# Mutating a nanobody against a bacterial coiled-coil protein

A tryptophan, with its broad indole ring, sits near the C-terminus of the target, a coiled coil domain-containing protein from Desulfobacteraceae. It is a conspicuous residue on a helical surface rich in charged side chains.

Target sequence: MSTKDKLIKNLESQITAWEKEAEAKQAEAEKKQARAENEKAGAALKEEFTEKIRSLQSDIEAAKEKLKEIKSAGEDRMADLKRQVSDWLG

Starting nanobody (VHH): QVQLQESGGGLVQAGGSLRLSCAASGSTSGLQQMGWYRQAPGKLRELVAAITIFGVTNYADSVKGRFTISRDNAKNTVYLQMNSLKAEDTAVYYCNAIRRRSGNEYDYWGQGTQVTVSS

In silico complex, binder last:
């Protein structure tokens, strides 16, 4: 498996994991809002979860853009791209 | 630990401009997002702008077209250029950074900088 193929697979796996996390947060938000004591409490919970989901979706979007860059790049760029992704993901 | 240091707040007339800066220090690898939230007295904290390490941005509708977020990854610093300021922009502005690791989300916050827009 080439360096490019390994990087693509690793980043795709991260994207999938974050997409599942976003779905789980959405489901949890809907459950908590349905159980809220009143509309004011439900609205506050919705706002908090909306922000967390938006934040995560921005990271997913950024990862997908980087994935497109990696797929179109020549092998001479793979060391740099791997370094960028490693710095980002920690 | 990550420490966030805001600067650039102050008093400005309506229609004026300010530029906020926030430098991150400490263990700064893996900060996927940095951004700005604000909170006026008696109100909930709200997102103003956020930017990912690769440049994807989000803005609150109330600031679109007036505020611009940018990020210098080499300096681990985020900036907020605030133009055409209005009285309703008066708030404490907090720098925020997010690290996502092993399915966990870690939020880091600055102590805030006051922005006051006078009529």
């Amino acid at each position: 498996m080439s360096t490019k193929d390994k990087l693509i697979k690793n980043l795709e796996s991260q994207i999938t994991a974050w997409e599942k996390e976003a779905e789980a947060k959405q489901a949890e938000a809907e459950k908590k809002q349905a159980r809220a004591e009143n509309e004011k409490a439900g609205a506050a919970l919705k706002e908090e979860f909306t922000e967390k989901i938006r934040s995560l979706q921005s990271d997913i979007e950024a990862a997908k853009e980087k994935l497109k860059e990696i797929k179109s790049a020549g092998e001479d760029r793979m060391a740099d791209l791997k370094r960028q992704v490693s710095d980002w993901l920690g | 630990q990550v420490q966030l240091q805001e600067s650039g707040g102050g008093l400005v007339q309506a229609g004026g401009s300010l530029r906020l800066s926030c430098a991150a220090s400490g263990s700064t690898s893996g900060l996927q997002q940095m951004g700005w939230y604000r909170q006026a007295p008696g109100k909930l904290r709200e997102l103003v702008a956020a930017i990912t390490i690769f440049g994807v941005t989000n803005y609150a509708d109330s600031v679109k077209g007036r505020f611009t977020i940018s990020r210098d990854n080499a300096k681990n610093t985020v900036y907020l250029q605030m133009n055409s300021l209005k009285a309703e922009d008066t708030a404490v502005y907090y720098c925020n950074a997010i690290r996502r690791r092993s399915g966990n989300e870690y939020d880091y916050w600055g102590q805030g900088t006051q922005v006051t827009v006078s009529s």

All structures and binding outcomes here were computed, and none was measured experimentally. Residues are numbered sequentially along each chain, without an antibody numbering scheme. Each variant carried one nanobody mutation and was compared with the parent sequence, the best design up to that point. The starting nanobody could not be placed reliably on the target.

## 1. Gln32Ile

Gln32Ile, in CDR1, was predicted to be deleterious. A polar amide gave way to a branched hydrocarbon, but neither complex was modelled reliably enough to show why this mattered.

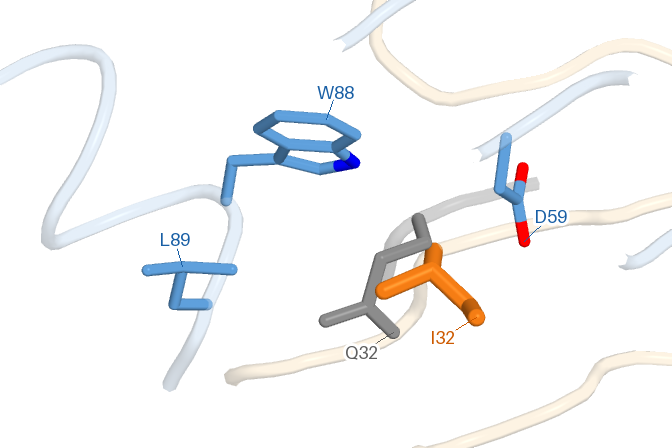
Gln32Ile near target Asp59, Trp88 and Leu89, with the old side chain in gray, the new one in orange and target residues in blue. These views use one predicted model apiece and draw its polar contacts as dashes; some don't hold up in repeat predictions, and the text doesn't count them.

## 2. Gln32Lys

With Gln32Lys, the modelled interaction got weaker. Lysine added length and a positive charge, but the nanobody's placement remained uncertain, so no contact could be blamed.

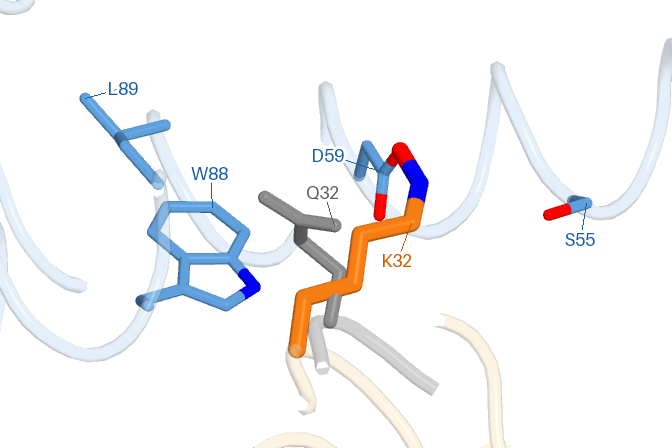
Gln32Lys with target Ser55, Asp59, Trp88 and Leu89.

## 3. Ile53Pro

The CDR2 mutation Ile53Pro was predicted to be deleterious. Proline restricts the backbone and may have constrained the loop unfavorably, although there was no dependable complex in which to check this.

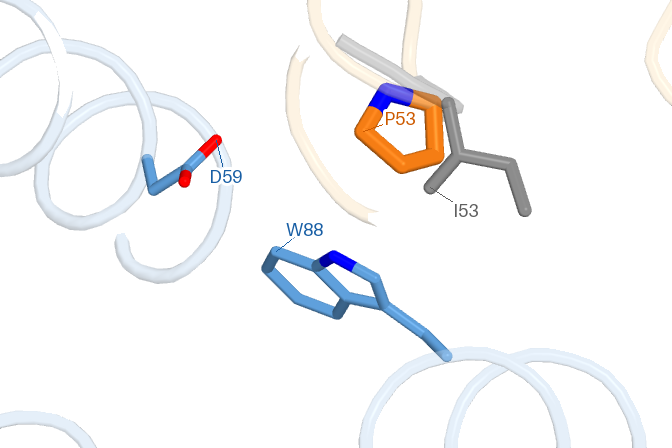
Ile53Pro with target Asp59 and Trp88.

## 4. Gln32Tyr

Gln32Tyr weakened the modelled interaction. Like the aliphatic and charged replacements, an aromatic ring here left the binding mode unresolved, and the starting sequence remained the parent.

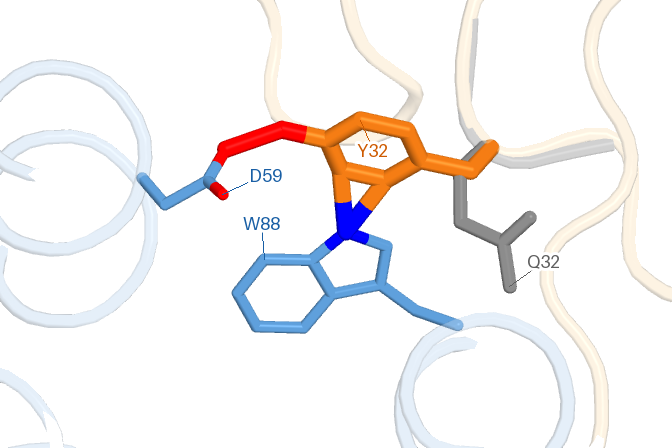
Gln32Tyr with target Asp59 and Trp88, the old binder overlaid on the new pose.

## 5. Ile53Tyr

Ile53Tyr was predicted to be strongly beneficial. The nanobody now took up a well-defined position, with Tyr53 lying against target Asp87 and Trp88. A flat aromatic ring probably complemented the indole better than branched isoleucine had. This variant became the parent sequence.

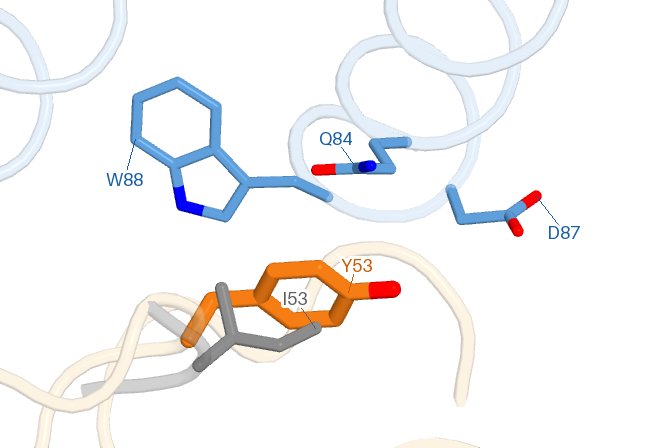
Ile53Tyr with target Gln84, Asp87 and Trp88.

## 6. Tyr53Ala

Tyr53Ala made the modelled interaction much weaker. Alanine still touched target Trp88 but no longer reached Asp87, suggesting that a methyl group offered too little surface. Elsewhere, the nanobody's Glu105 lost its salt bridge to target Lys52, and its Leu47 and Arg100 lost packing contacts. New contacts from nanobody Gln32, Gln33 and Phe54 did not compensate.

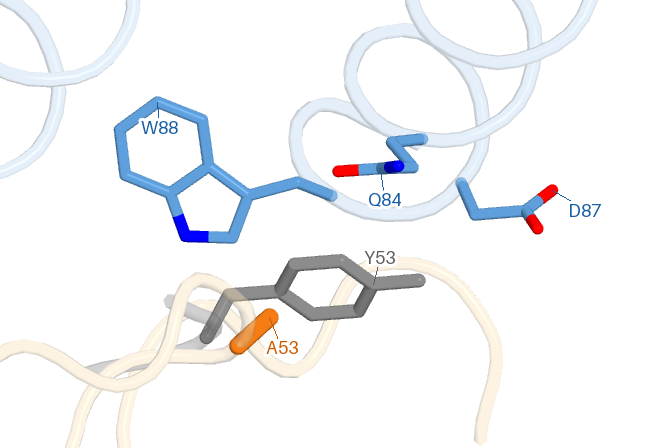
Tyr53Ala with target Gln84, Asp87 and Trp88.

## 7. Gly30Lys

In CDR1, Gly30Lys was predicted to be neutral. Glycine had only grazed target residues 87 to 90, whereas lysine rested against Leu89 and Gly90. Nanobody Tyr37 also gained a hydrogen bond to target Glu51, and nanobody Phe54 reached target Gln84. These additions brought no net benefit, and the parent kept glycine.

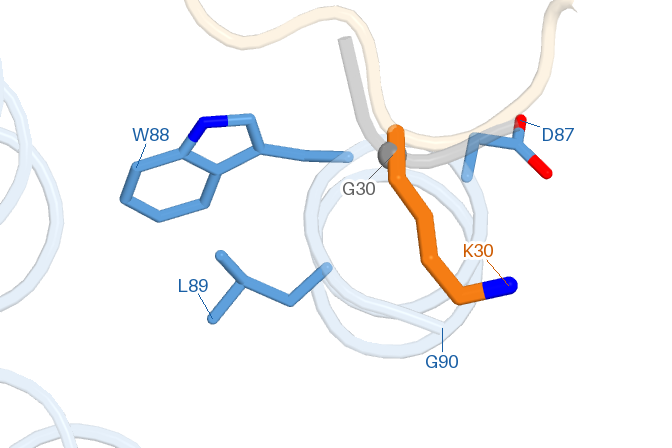
Gly30Lys with target Asp87, Trp88, Leu89 and Gly90.

## 8. Arg100Ser

Arg100Ser, in CDR3, was predicted to be highly deleterious. Arginine had packed against target Trp18, Ser55 and Leu56, hydrogen-bonded to Ser55 and formed a salt bridge with Asp59. Serine has neither that reach nor that charge, which may explain why the complex became uncertain.

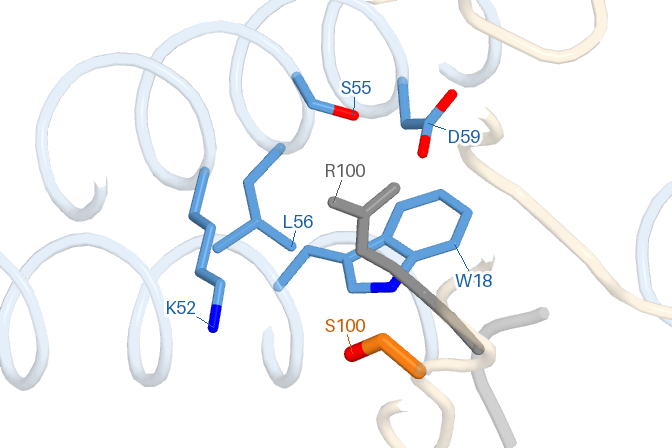
Arg100Ser with target Trp18, Lys52, Ser55, Leu56 and Asp59.

## 9. Gln33Glu

With Gln33Glu, in CDR1, the modelled interaction got much stronger. Glutamine had packed against and hydrogen-bonded to target Ser55. Glutamate kept these contacts and added a salt bridge to target Arg54, a hydrogen bond to Ser58 and another from its own backbone to Asp59. The two side chains are similar in shape, so the new charge probably drove the gain, despite the like charge of target Glu51 nearby.

Elsewhere, nanobody Gln32 formed a hydrogen bond to target Trp88, and the Tyr37 and Phe54 contacts seen with Gly30Lys reappeared. Some packing was lost, including that of nanobody Tyr53 against target Asp87. This variant, carrying Ile53Tyr and Gln33Glu, became the parent sequence.

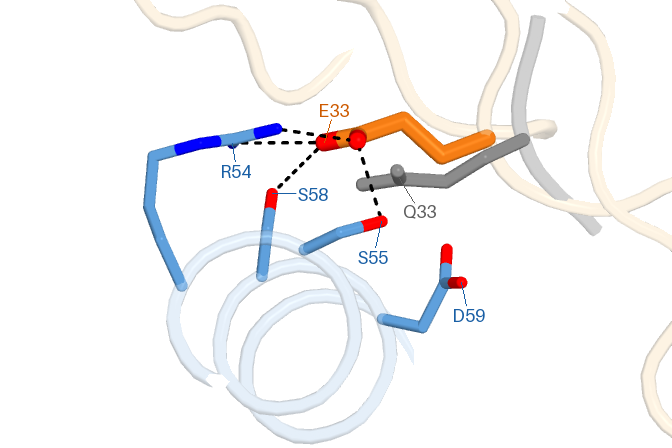
Gln33Glu with target Arg54, Ser55, Ser58 and Asp59.

## 10. Ile98Val

The CDR3 mutation Ile98Val left the modelled interaction essentially unchanged. Both side chains only brushed target Ser55, so shortening the residue by one carbon presumably cost little. Isoleucine was retained.

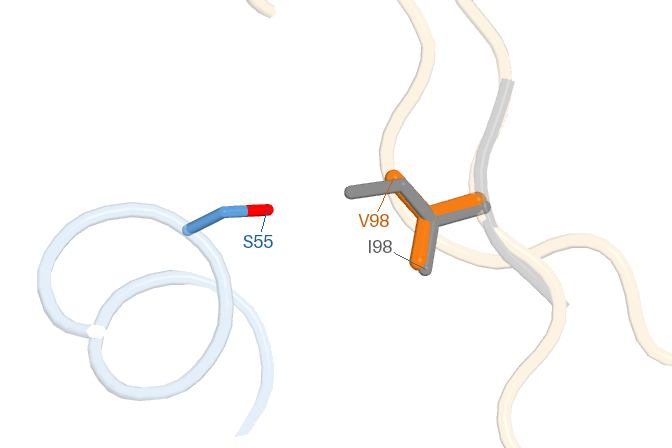
Ile98Val with target Ser55.

## 11. Arg100Ile

For Arg100Ile, the predicted effect was strongly deleterious. The parent's arginine had lain against target Trp18 and Leu56 while bonding to Ser55 and Asp59; with isoleucine, no reliable complex emerged. Together with the serine result, this suggested that the site needed a long side chain with a charged, hydrogen-bonding tip.

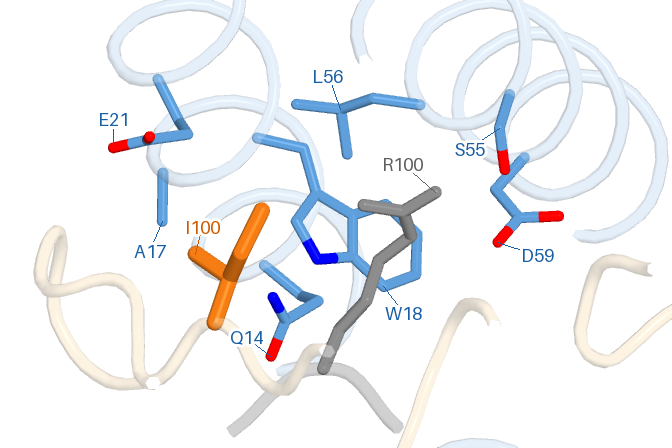
Arg100Ile with target residues including Trp18, Ser55, Leu56 and Asp59.

## 12. Phe54Leu

Phe54Leu, in CDR2, greatly weakened the modelled interaction. Phenylalanine had packed against target Lys66, Gln84 and Trp88. Leucine kept Lys66 and Trp88 but exchanged Gln84 for Ala62, and probably filled the site less well than the ring. Despite new packing nearby, nanobody Gln32 lost its hydrogen bond to target Trp88, and nanobody Glu33 lost those to target Ser58 and Asp59.

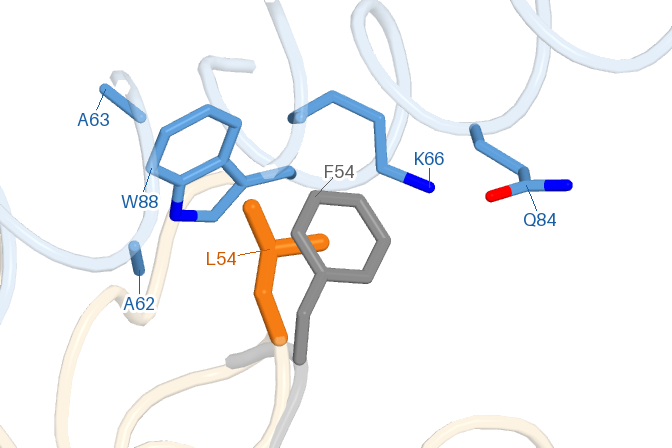
Phe54Leu with target Ala62, Ala63, Lys66, Gln84 and Trp88.

## 13. Leu31Ile

Leu31Ile, in CDR1, was predicted to be highly deleterious. Both isomers made only marginal contact with target Trp88, so direct contacts did not explain the result. Branching closer to the backbone may have shifted the loop: nanobody Glu33 lost its hydrogen bonds to target Ser58 and Asp59, and nanobody Phe54 parted from target Gln84.

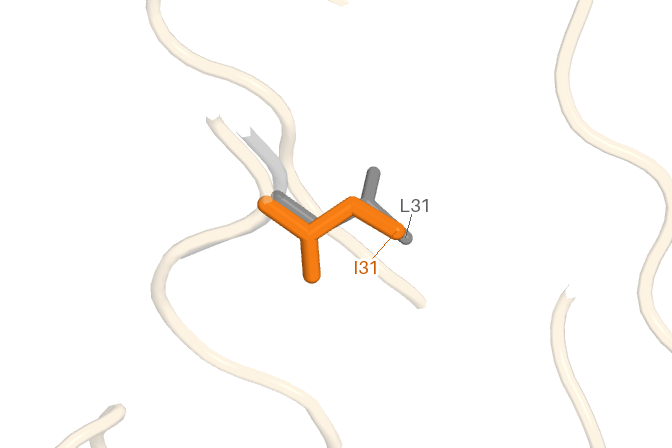
Leu31Ile, with no target residue close enough to be drawn.

## 14. Tyr53Glu

The modelled interaction got far weaker with Tyr53Glu. A carboxylate replaced the ring that had rested on target Trp88, and the nanobody could no longer be placed reliably. Repulsion from target Asp87 may have compounded the loss of aromatic packing.

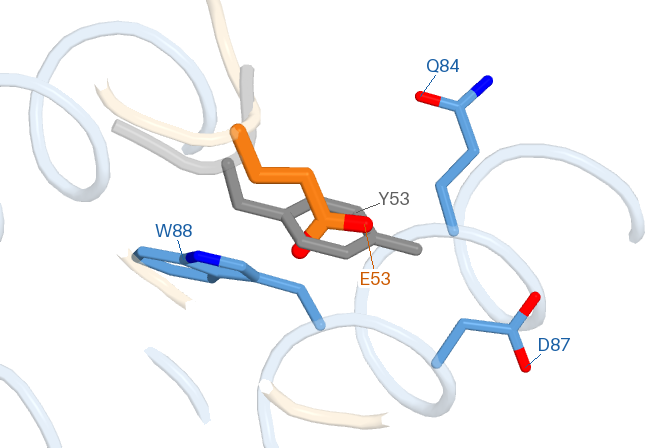
Tyr53Glu with target Gln84, Asp87 and Trp88.

## 15. Tyr53Ser

Tyr53Ser was predicted to be strongly deleterious. Serine still touched target Trp88 and even hydrogen-bonded to it, but a hydroxyl apparently could not replace the ring. As with Phe54Leu, nanobody Gln32 lost its hydrogen bond to target Trp88, and nanobody Glu33 lost those to target Ser58 and Asp59.

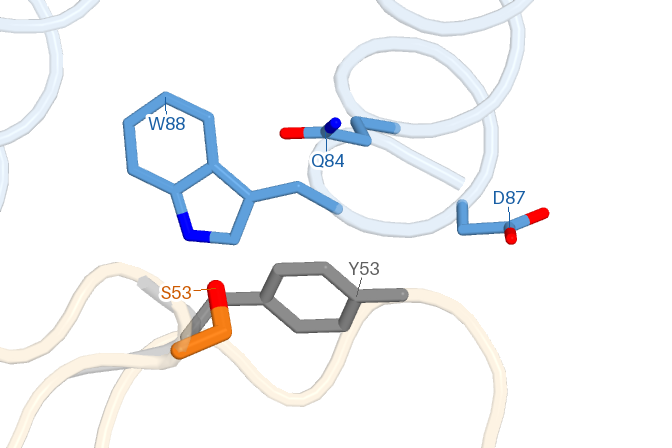
Tyr53Ser with target Gln84, Asp87 and Trp88.

## 16. Tyr53Lys

Tyr53Lys made the modelled interaction much weaker. Although lysine could in principle pair with target Asp87, no well-defined complex replaced the one in which tyrosine had met Trp88. Both charges had now fared poorly here, pointing to the missing ring as the likely common cause.

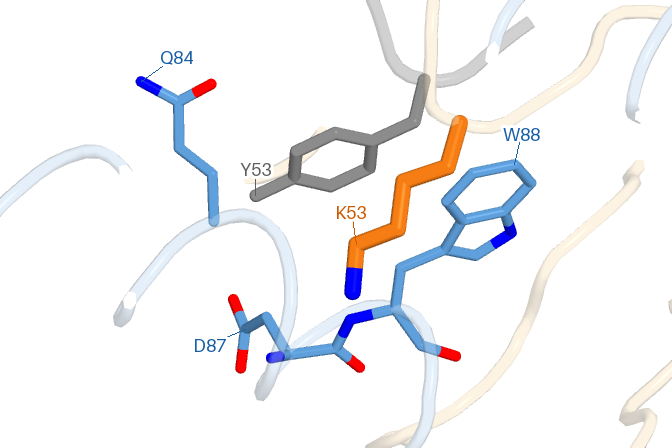
Tyr53Lys with target Gln84, Asp87 and Trp88.

## The best design and what the target wants

The best design came from variant 9 and carried Gln33Glu and Ile53Tyr. Its interface was modelled with confidence, and its predicted interaction was far stronger than that of the starting nanobody.

Final sequence: QVQLQESGGGLVQAGGSLRLSCAASGSTSGLQEMGWYRQAPGKLRELVAAITYFGVTNYADSVKGRFTISRDNAKNTVYLQMNSLKAEDTAVYYCNAIRRRSGNEYDYWGQGTQVTVSS

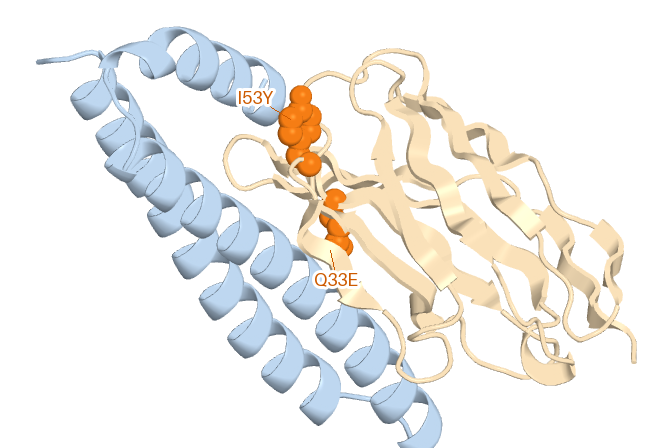
The whole final complex, with the target in pale blue, the nanobody in pale orange and the side chains that differ from the start as orange spheres.

The predictions favored aromatic rings against target Trp88: tyrosine at nanobody position 53 and phenylalanine at 54. Along the target helix, they favored matched charges, with nanobody Glu33 meeting target Arg54 and the neighboring serines, and nanobody Arg100 lying against target Trp18 and Leu56 while pairing with Asp59.

Nanobody Gln32 also hydrogen-bonded to target Trp88, although its replacements were tried only before a reliable complex had emerged. Nanobody Glu105 formed salt bridges with target Lys25 and Lys52, and nanobody Asp107 with Lys52, but neither was mutated. Positions 30 and 98 tolerated the substitutions tried without predicted gain.

The predictions argued against small, aliphatic or charged residues at nanobody position 53, leucine at 54, and short, uncharged residues at 100. They also favored keeping Leu31, where even an isomer appeared to disturb the hydrogen bonds of Glu33.